Interface changes in a minibinder against an Ohr subfamily peroxiredoxin

The target is an Ohr subfamily peroxiredoxin from Rhizobiaceae. The site centres on the last strand of its chain, with adjoining strands, helices and a loop.

Target sequence: MNKTMHLIHTATTETTGGRDNGVVRSTDGVLDIRLSDPGSTRIGTNPEQLMAAGWSTSFASSVAQVARQTGVPLSANVRIHTEVYLSSDDDVFVIGVRLIIQLPGVGRDVASRLIEEARRICPFSKATQGNVEVIITIV

Starting 79-residue binder: MIDKTFDLVLKVMEEGGIIVVNDTADKSVKKEFEKVYKEARKKGLSPKEAAKKFLQIKAASYKNPIARRNLEKEIAKLQ

Co-folded model of the target and the binder:
Amino acid sequence: MNKTMHLIHTATTETTGGRDNGVVRSTDGVLDIRLSDPGSTRIGTNPEQLMAAGWSTSFASSVAQVARQTGVPLSANVRIHTEVYLSSDDDVFVIGVRLIIQLPGVGRDVASRLIEEARRICPFSKATQGNVEVIITIV
Amino acid sequence: MIDKTFDLVLKVMEEGGIIVVNDTADKSVKKEFEKVYKEARKKGLSPKEAAKKFLQIKAASYKNPIARRNLEKEIAKLQ
């Protein structure tokens, strides 16, 4: 059993309040954000938006890494839209994820191979393999 | 026959650029498809017509217009 892991980075935030009225601050001061419910007049973000942002940036980095390793040039116009769905059924809450990825100048077959390998190395993809509905759409 | 029709659905989705990434998503898509299929078959629609109806619902779920048009283009090839 191999348990050797090299710690690379730890990010720390403090949250006060909850999704409808909270504040999240990082210890380094880079994040200082308000939370609100989507239907509210209060300006703020929400857990789903934060997850979508974190996932899309991580996945974009994984795609770029695979493209470099395989010699596929990527345009500056790569776009990833990440949708995180919060659903409920009788007080059971679940999330699902859809990634919509545009790779200008990359053919469908090459894009599919890049994305498959990016899925294998992306930490968010690995963390959600067996417990979150994930659909990827290449446009 | 329903299983063969679902295979067709998955093929059309893949041609439209939609990748069902994991077992959780596959089971969810299949459950949605089976519901639409059974209702369509009760109304006398063929297996292909049932598949087309499900795929049209799936295309409409995309707010991204390119993703929607890509799948709609593949649906039209079933005619």
């Amino acid at each position: 059993m191999n348990k050797t892991m090299h710690l690379i980075h730890t990010a720390t935030t403090e949250t006060t309040g909850g999704r409808d009225n909270g504040v999240v601050r990082s210890t380094d001061g880079v994040l200082d954000i308000r939370l609100s419910d989507p239907g509210s007049t209060r300006i703020g973000t929400n857990p789903e938006q934060l997850m979508a942002a974190g996932w899309s940036t991580s996945f974009a980095s994984s795609v770029a890494q695979v493209a470099r390793q395989t010699g596929v040039p990527l345009s500056a116009n790569v776009r990833i839209h990440t949708e995180v769905y919060l659903s409920s059924d009788d007080d059971v809450f679940v999330i699902g994820v859809r990634l919509i990825i545009q790779l200008p100048g990359v053919g469908r077959d090459v894009a599919s191979r890049l994305i498959e390998e990016a899925r294998r190395i992306c930490p968010f993809s690995k963390a959600t393999q067996g417990n979150v509905e994930v659909i990827i759409t290449i446009v | 026959m329903i299983d063969k029709t679902f295979d067709l659905v998955l093929k059309v989705m893949e041609e439209g650029g939609i990748i069902v990434v994991n077992d959780t998503a596959d089971k969810s898509v299949k459950k949605e498809f089976e519901k639409v299929y059974k209702e369509a078959r009760k109304k006398g629609l063929s297996p292909k017509e049932a598949a087309k109806k499900f795929l049209q619902i799936k295309a409409a779920s995309y707010k991204n217009p390119i993703a929607r048009r890509n799948l709609e283009k593949e649906i039209a090839k079933l005619q």

All structures and effects on binding described here are computed rather than measured. Below, target residues are marked as such, and all others belong to the binder. Initially, G17, I19 and V21 form backbone hydrogen bonds with target I138, I136 and V134, while Y62 lies against target R98, I100 and T137.

Step 1 is V21->R + N22->L + A67->F. V21 lies against target R119 and V134 to I136, N22 hydrogen-bonds to the backbone of target Q129 and V132, and A67 grazes target T137 and V139. The combination is predicted to impair binding severely. The binder cannot be placed reliably, perhaps because arginine crowds the paired strands or leucine cannot supply asparagine's hydrogen bonds.

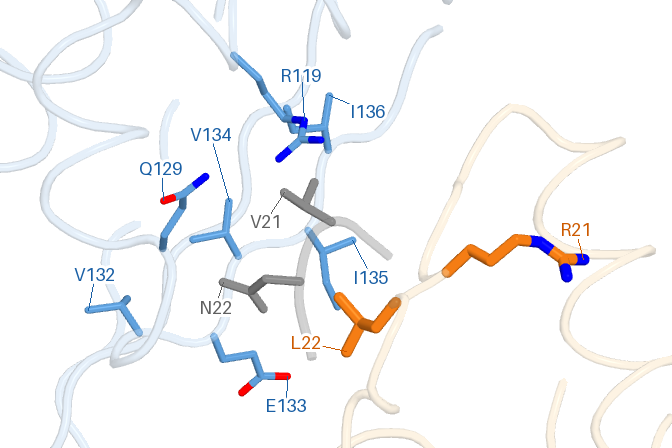
V21->R + N22->L overlaid on the earlier pose near target R119, Q129 and V134, with old side chains gray, new ones orange and target residues blue. Each close-up shows one of several predicted models, with close polar atoms joined by dashes; some don't hold up in repeat predictions, and the text doesn't count them.

Step 2 is E14->D + S61->Y + A67->N. S61, in helix 3, hydrogen-bonds to target R98, while E14 and A67 make only marginal contact. The variant is expected to bind far more loosely than the running best. Its position is uncertain, and tyrosine may be too large for serine's place.

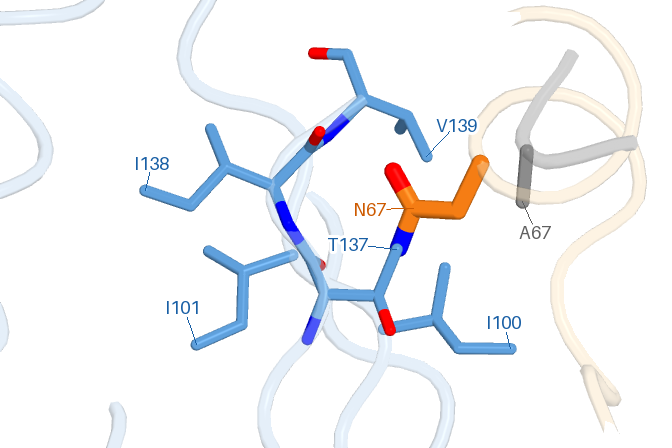
A67->N overlaid on the earlier pose near target I100, T137 and V139.

Step 3 is E14->A + I19->L + A67->R. Of these, only the strand residue I19 is closely engaged, against target I136 and I138. Introducing the replacements sharply lowers predicted affinity. No dependable pose emerges, possibly because leucine favors a strand less than beta-branched isoleucine does.

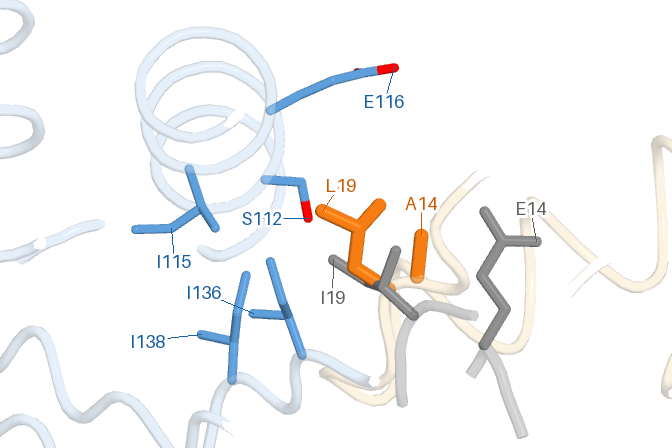
I19->L + E14->A with target S112, I115, I136 and I138.

Step 4 is E14->D + I18->A + V20->R. I18 rests on target T137, while E14 and V20 brush target R108 and V134, respectively. In the prediction, the set appears to compromise binding badly. Its contacts are unresolved, though losing two beta-branched residues could loosen the pairing segment.

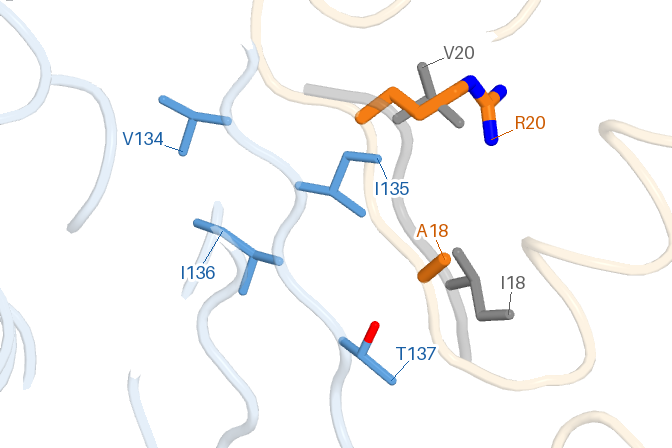
I18->A + V20->R with target V134 to T137.

Step 5 is T24->Y + Y62->N + I66->F. T24, in helix 2, meets target V132 and E133, Y62 hydrogen-bonds to target T137, and I66, in helix 4, touches target V139. Computed binding comes out far weaker than for the running best. The binder finds no clear position, and loss of the broad ring at 62 is one plausible cause.

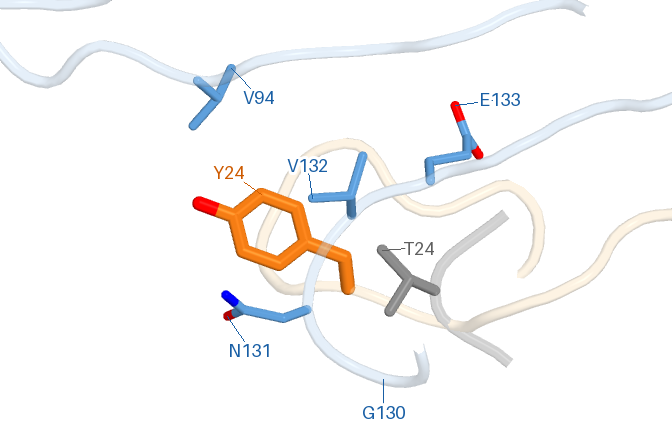
T24->Y with target V94 and G130 to E133.

Step 6, T24->P + I66->E, alters the same contacts with target V132, E133 and V139. It amounts to a large predicted loss. No trustworthy pose remains; proline may distort the local backbone, and glutamate is a poor partner for valine.

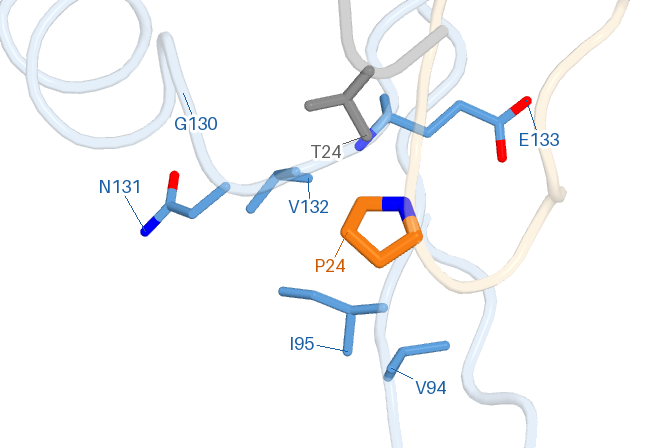
T24->P overlaid on the earlier pose near target G130 to E133.

Step 7, T24->N + A25->S, changes two helix 2 residues that lean on target E133. It probably impairs binding greatly, according to the prediction. The placement is unreliable, but both replacements add polarity where nonpolar contact may be needed.

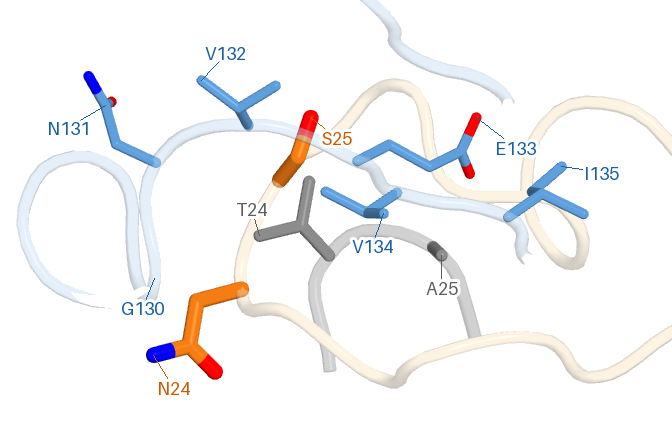
T24->N + A25->S with target G130 to I135.

Step 8 is E15->L + A25->L + I66->T. The E15 backbone hydrogen-bonds to target R108, A25 meets target E133, and I66 meets target V139. The modelled binder is much looser than the running best. Its pose is unsettled, perhaps because leucine overfills alanine's space or threonine offers less nonpolar surface.

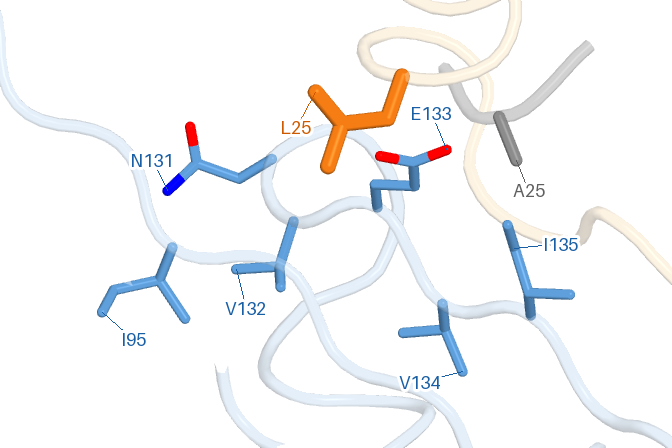
A25->L with target I95, E133 and I135.

Step 9 is N64->V + I66->G. The loop residue N64 lies on target I100, close to where I66 meets target V139. Introducing the pair greatly reduces computed affinity. No contacts can be assigned, although glycine removes a side chain and may destabilize helix 4.

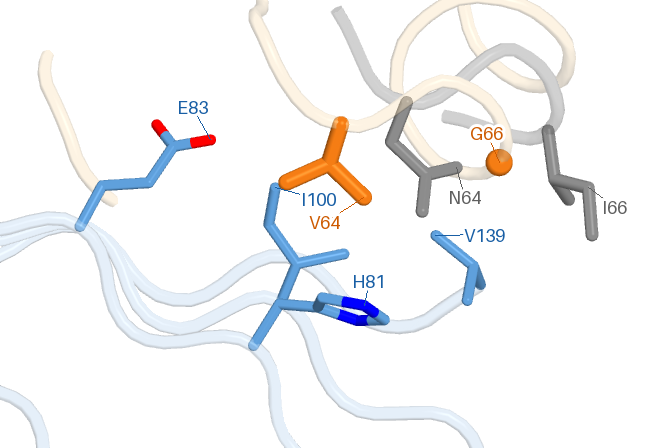
N64->V + I66->G overlaid on the earlier pose near target H81, I100 and V139.

Step 10, T24->I + I66->K, again changes the residues facing target V132, E133 and V139. It appears to compromise predicted binding. The geometry is uncertain, so neither replacement can be singled out, though lysine may suit target V139 poorly.

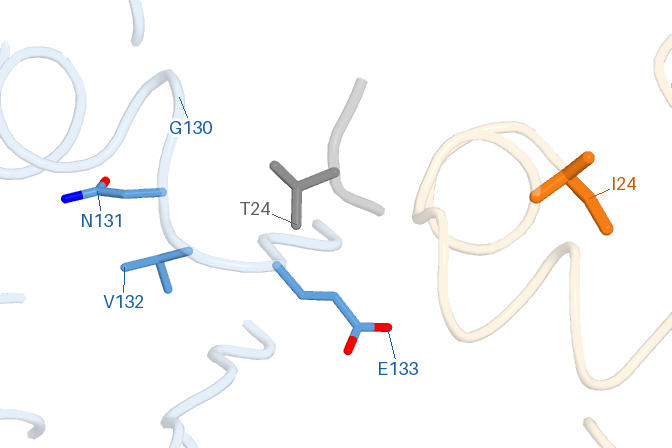
T24->I overlaid on the earlier pose near target G130 to E133.

Step 11 is D23->P + T24->I + N64->H. D23, at the start of helix 2, has no steady partner, T24 meets target V132 and E133, and N64 meets target I100. Predicted binding comes out stronger than for the running best, and all three replacements are carried forward. I24 now spans target G130 to E133, H64 adds target H81, and P23 skims target Q129. Broader packing and a stiffer helix start may both contribute. Meanwhile, K58 now sits near the like-charged target R98.

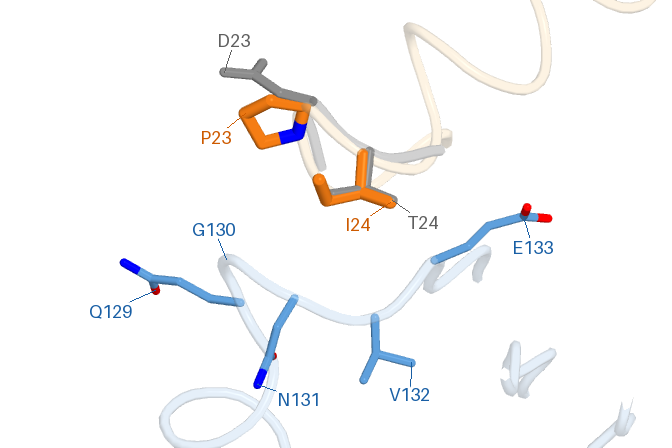
T24->I + D23->P with target Q129 to E133.

Step 12 is I18->V + K58->Y. I18, just before the binder's strand, rests on target T137, and K58, in helix 3, faces target R98. The pair is a large predicted gain and joins the running best. Both new residues make only light contact, V18 with target I135 to T137 and Y58 with target R98 and I135. Elsewhere, I19 gains target S112 and I115, the E14 backbone bonds to target R108, and V21 loses its packing against target R119, V134 and I135. Relief of charge repulsion and a reseated strand are likely reasons, though the two replacements are not tested separately.

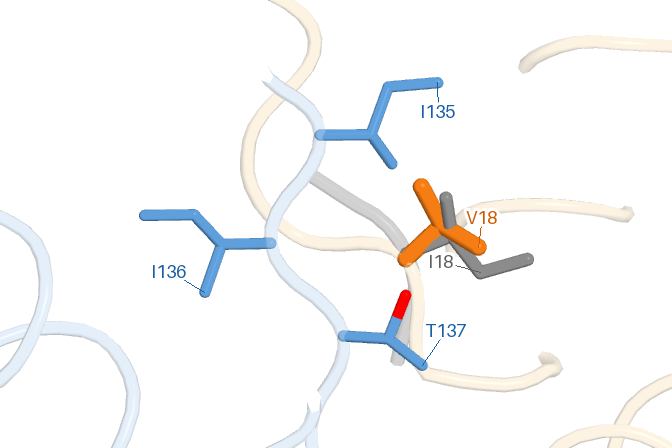
I18->V with target I135, I136 and T137.

Step 13 is V18->T + I24->A. V18 brushes the target strand, and I24 covers target G130 to E133. The pair is predicted to impair binding severely. The binder loses its defined position, plausibly because alanine cannot cover the target loop, although threonine's polarity may also matter.

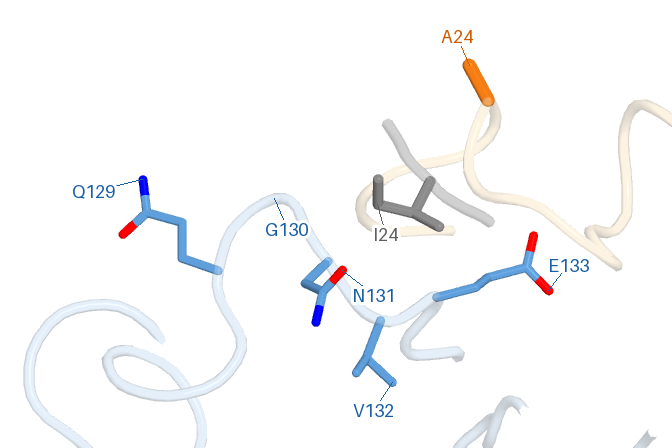
I24->A with target Q129 to E133.

Step 14 is Y62->F + H64->D. Y62 contacts target R98, I100 and T137, and H64 contacts target H81, I100 and V139. The variant is expected to be a far looser binder than the running best. F62 keeps only target R98, losing the hydrogen bond to target T137. D64 hydrogen-bonds to target H81 and keeps target I100 but leaves target V139. I19 also loses target S112 and I115, while V21 pairs with target V134 again. The missing hydroxyl and the smaller, charged residue at 64 may both be responsible.

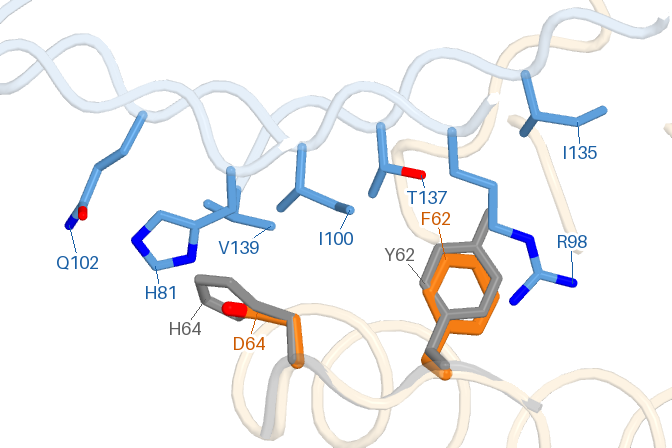
H64->D + Y62->F with target H81, R98, I100 and T137.

Step 15 is E15->Y + K63->Y + H64->M. The E15 and K63 backbones bond to target R108 and E83, respectively, and H64 contacts target H81, I100 and V139. Introducing the set sharply decreases modelled affinity. Both backbone bonds persist, but M64 misses target V139, Y62 loses its packing against target T137, and E14 loses its bond to target R108. These modest changes only partly explain so large a drop.

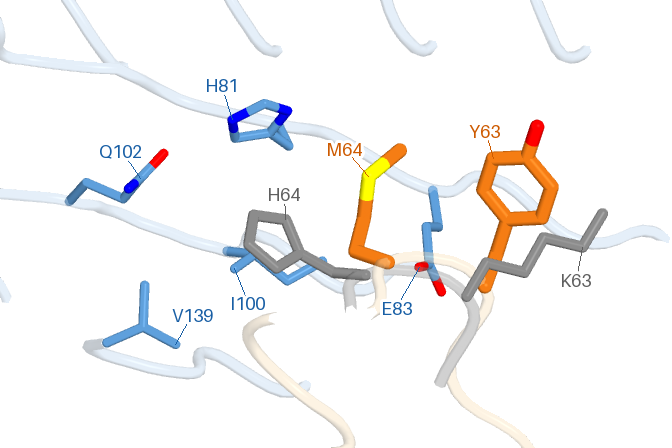
H64->M + K63->Y with target H81, E83, I100 and V139.

Step 16 is E15->A + H64->D, at the helix 1 contact with target R108 and the loop contact with target H81, I100 and V139. In the prediction, it appears to compromise binding heavily. A15 keeps the backbone bond, while D64 again bonds to target H81 and leaves target V139. I19 loses target S112 and I115, and V20 loses target R119. The resemblance to step 14 suggests that aspartate substitutes poorly for the histidine ring, although it is never tested alone.

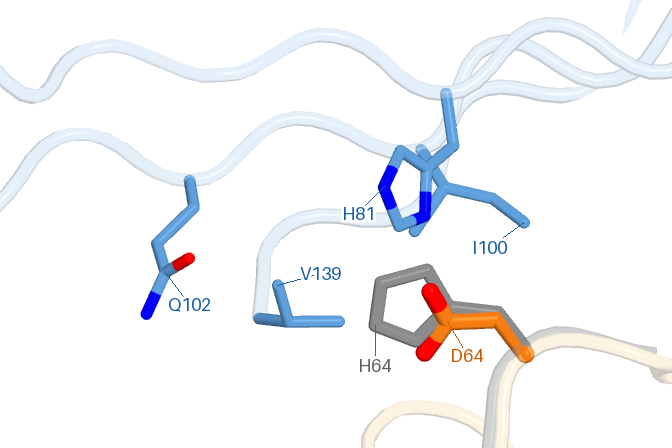
H64->D with target H81, I100, Q102 and V139.

The best design overall comes from step 12 and is predicted to bind far better than the start. It carries I18->V + D23->P + T24->I + K58->Y + N64->H.

Final sequence: MIDKTFDLVLKVMEEGGVIVVNPIADKSVKKEFEKVYKEARKKGLSPKEAAKKFLQIYAASYKHPIARRNLEKEIAKLQ

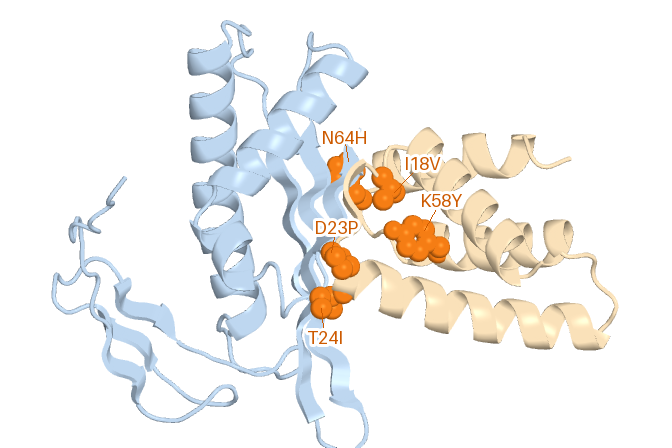
The final complex, with the target pale blue, the binder pale orange and side chains that differ from the start as orange spheres.

The predictions favor a binder that pairs its backbone with target V134 to I138, here through G17, I19, V20 and N22. Beta-branched hydrophobic residues at 19 and 20 reach the target helix, and asparagine at 22 bonds to the target backbone. Beside the target loop, the favored combination is proline at 23, isoleucine at 24 and a small alanine at 25, with S28 bonding to target E133. Across the target sheet, it is an uncharged residue at 58 and serine at 61 near target R98, tyrosine at 62, histidine at 64 and isoleucine at 66. Positions 14, 15 and 63 hydrogen-bond through their backbones.

The predictions disfavor designs with positive charge beside target R98, arginine in the pairing strand, a small or polar residue at 24, or replacements of Y62, H64 or I66. Because every step changes several residues, each preference at a single position remains an inference.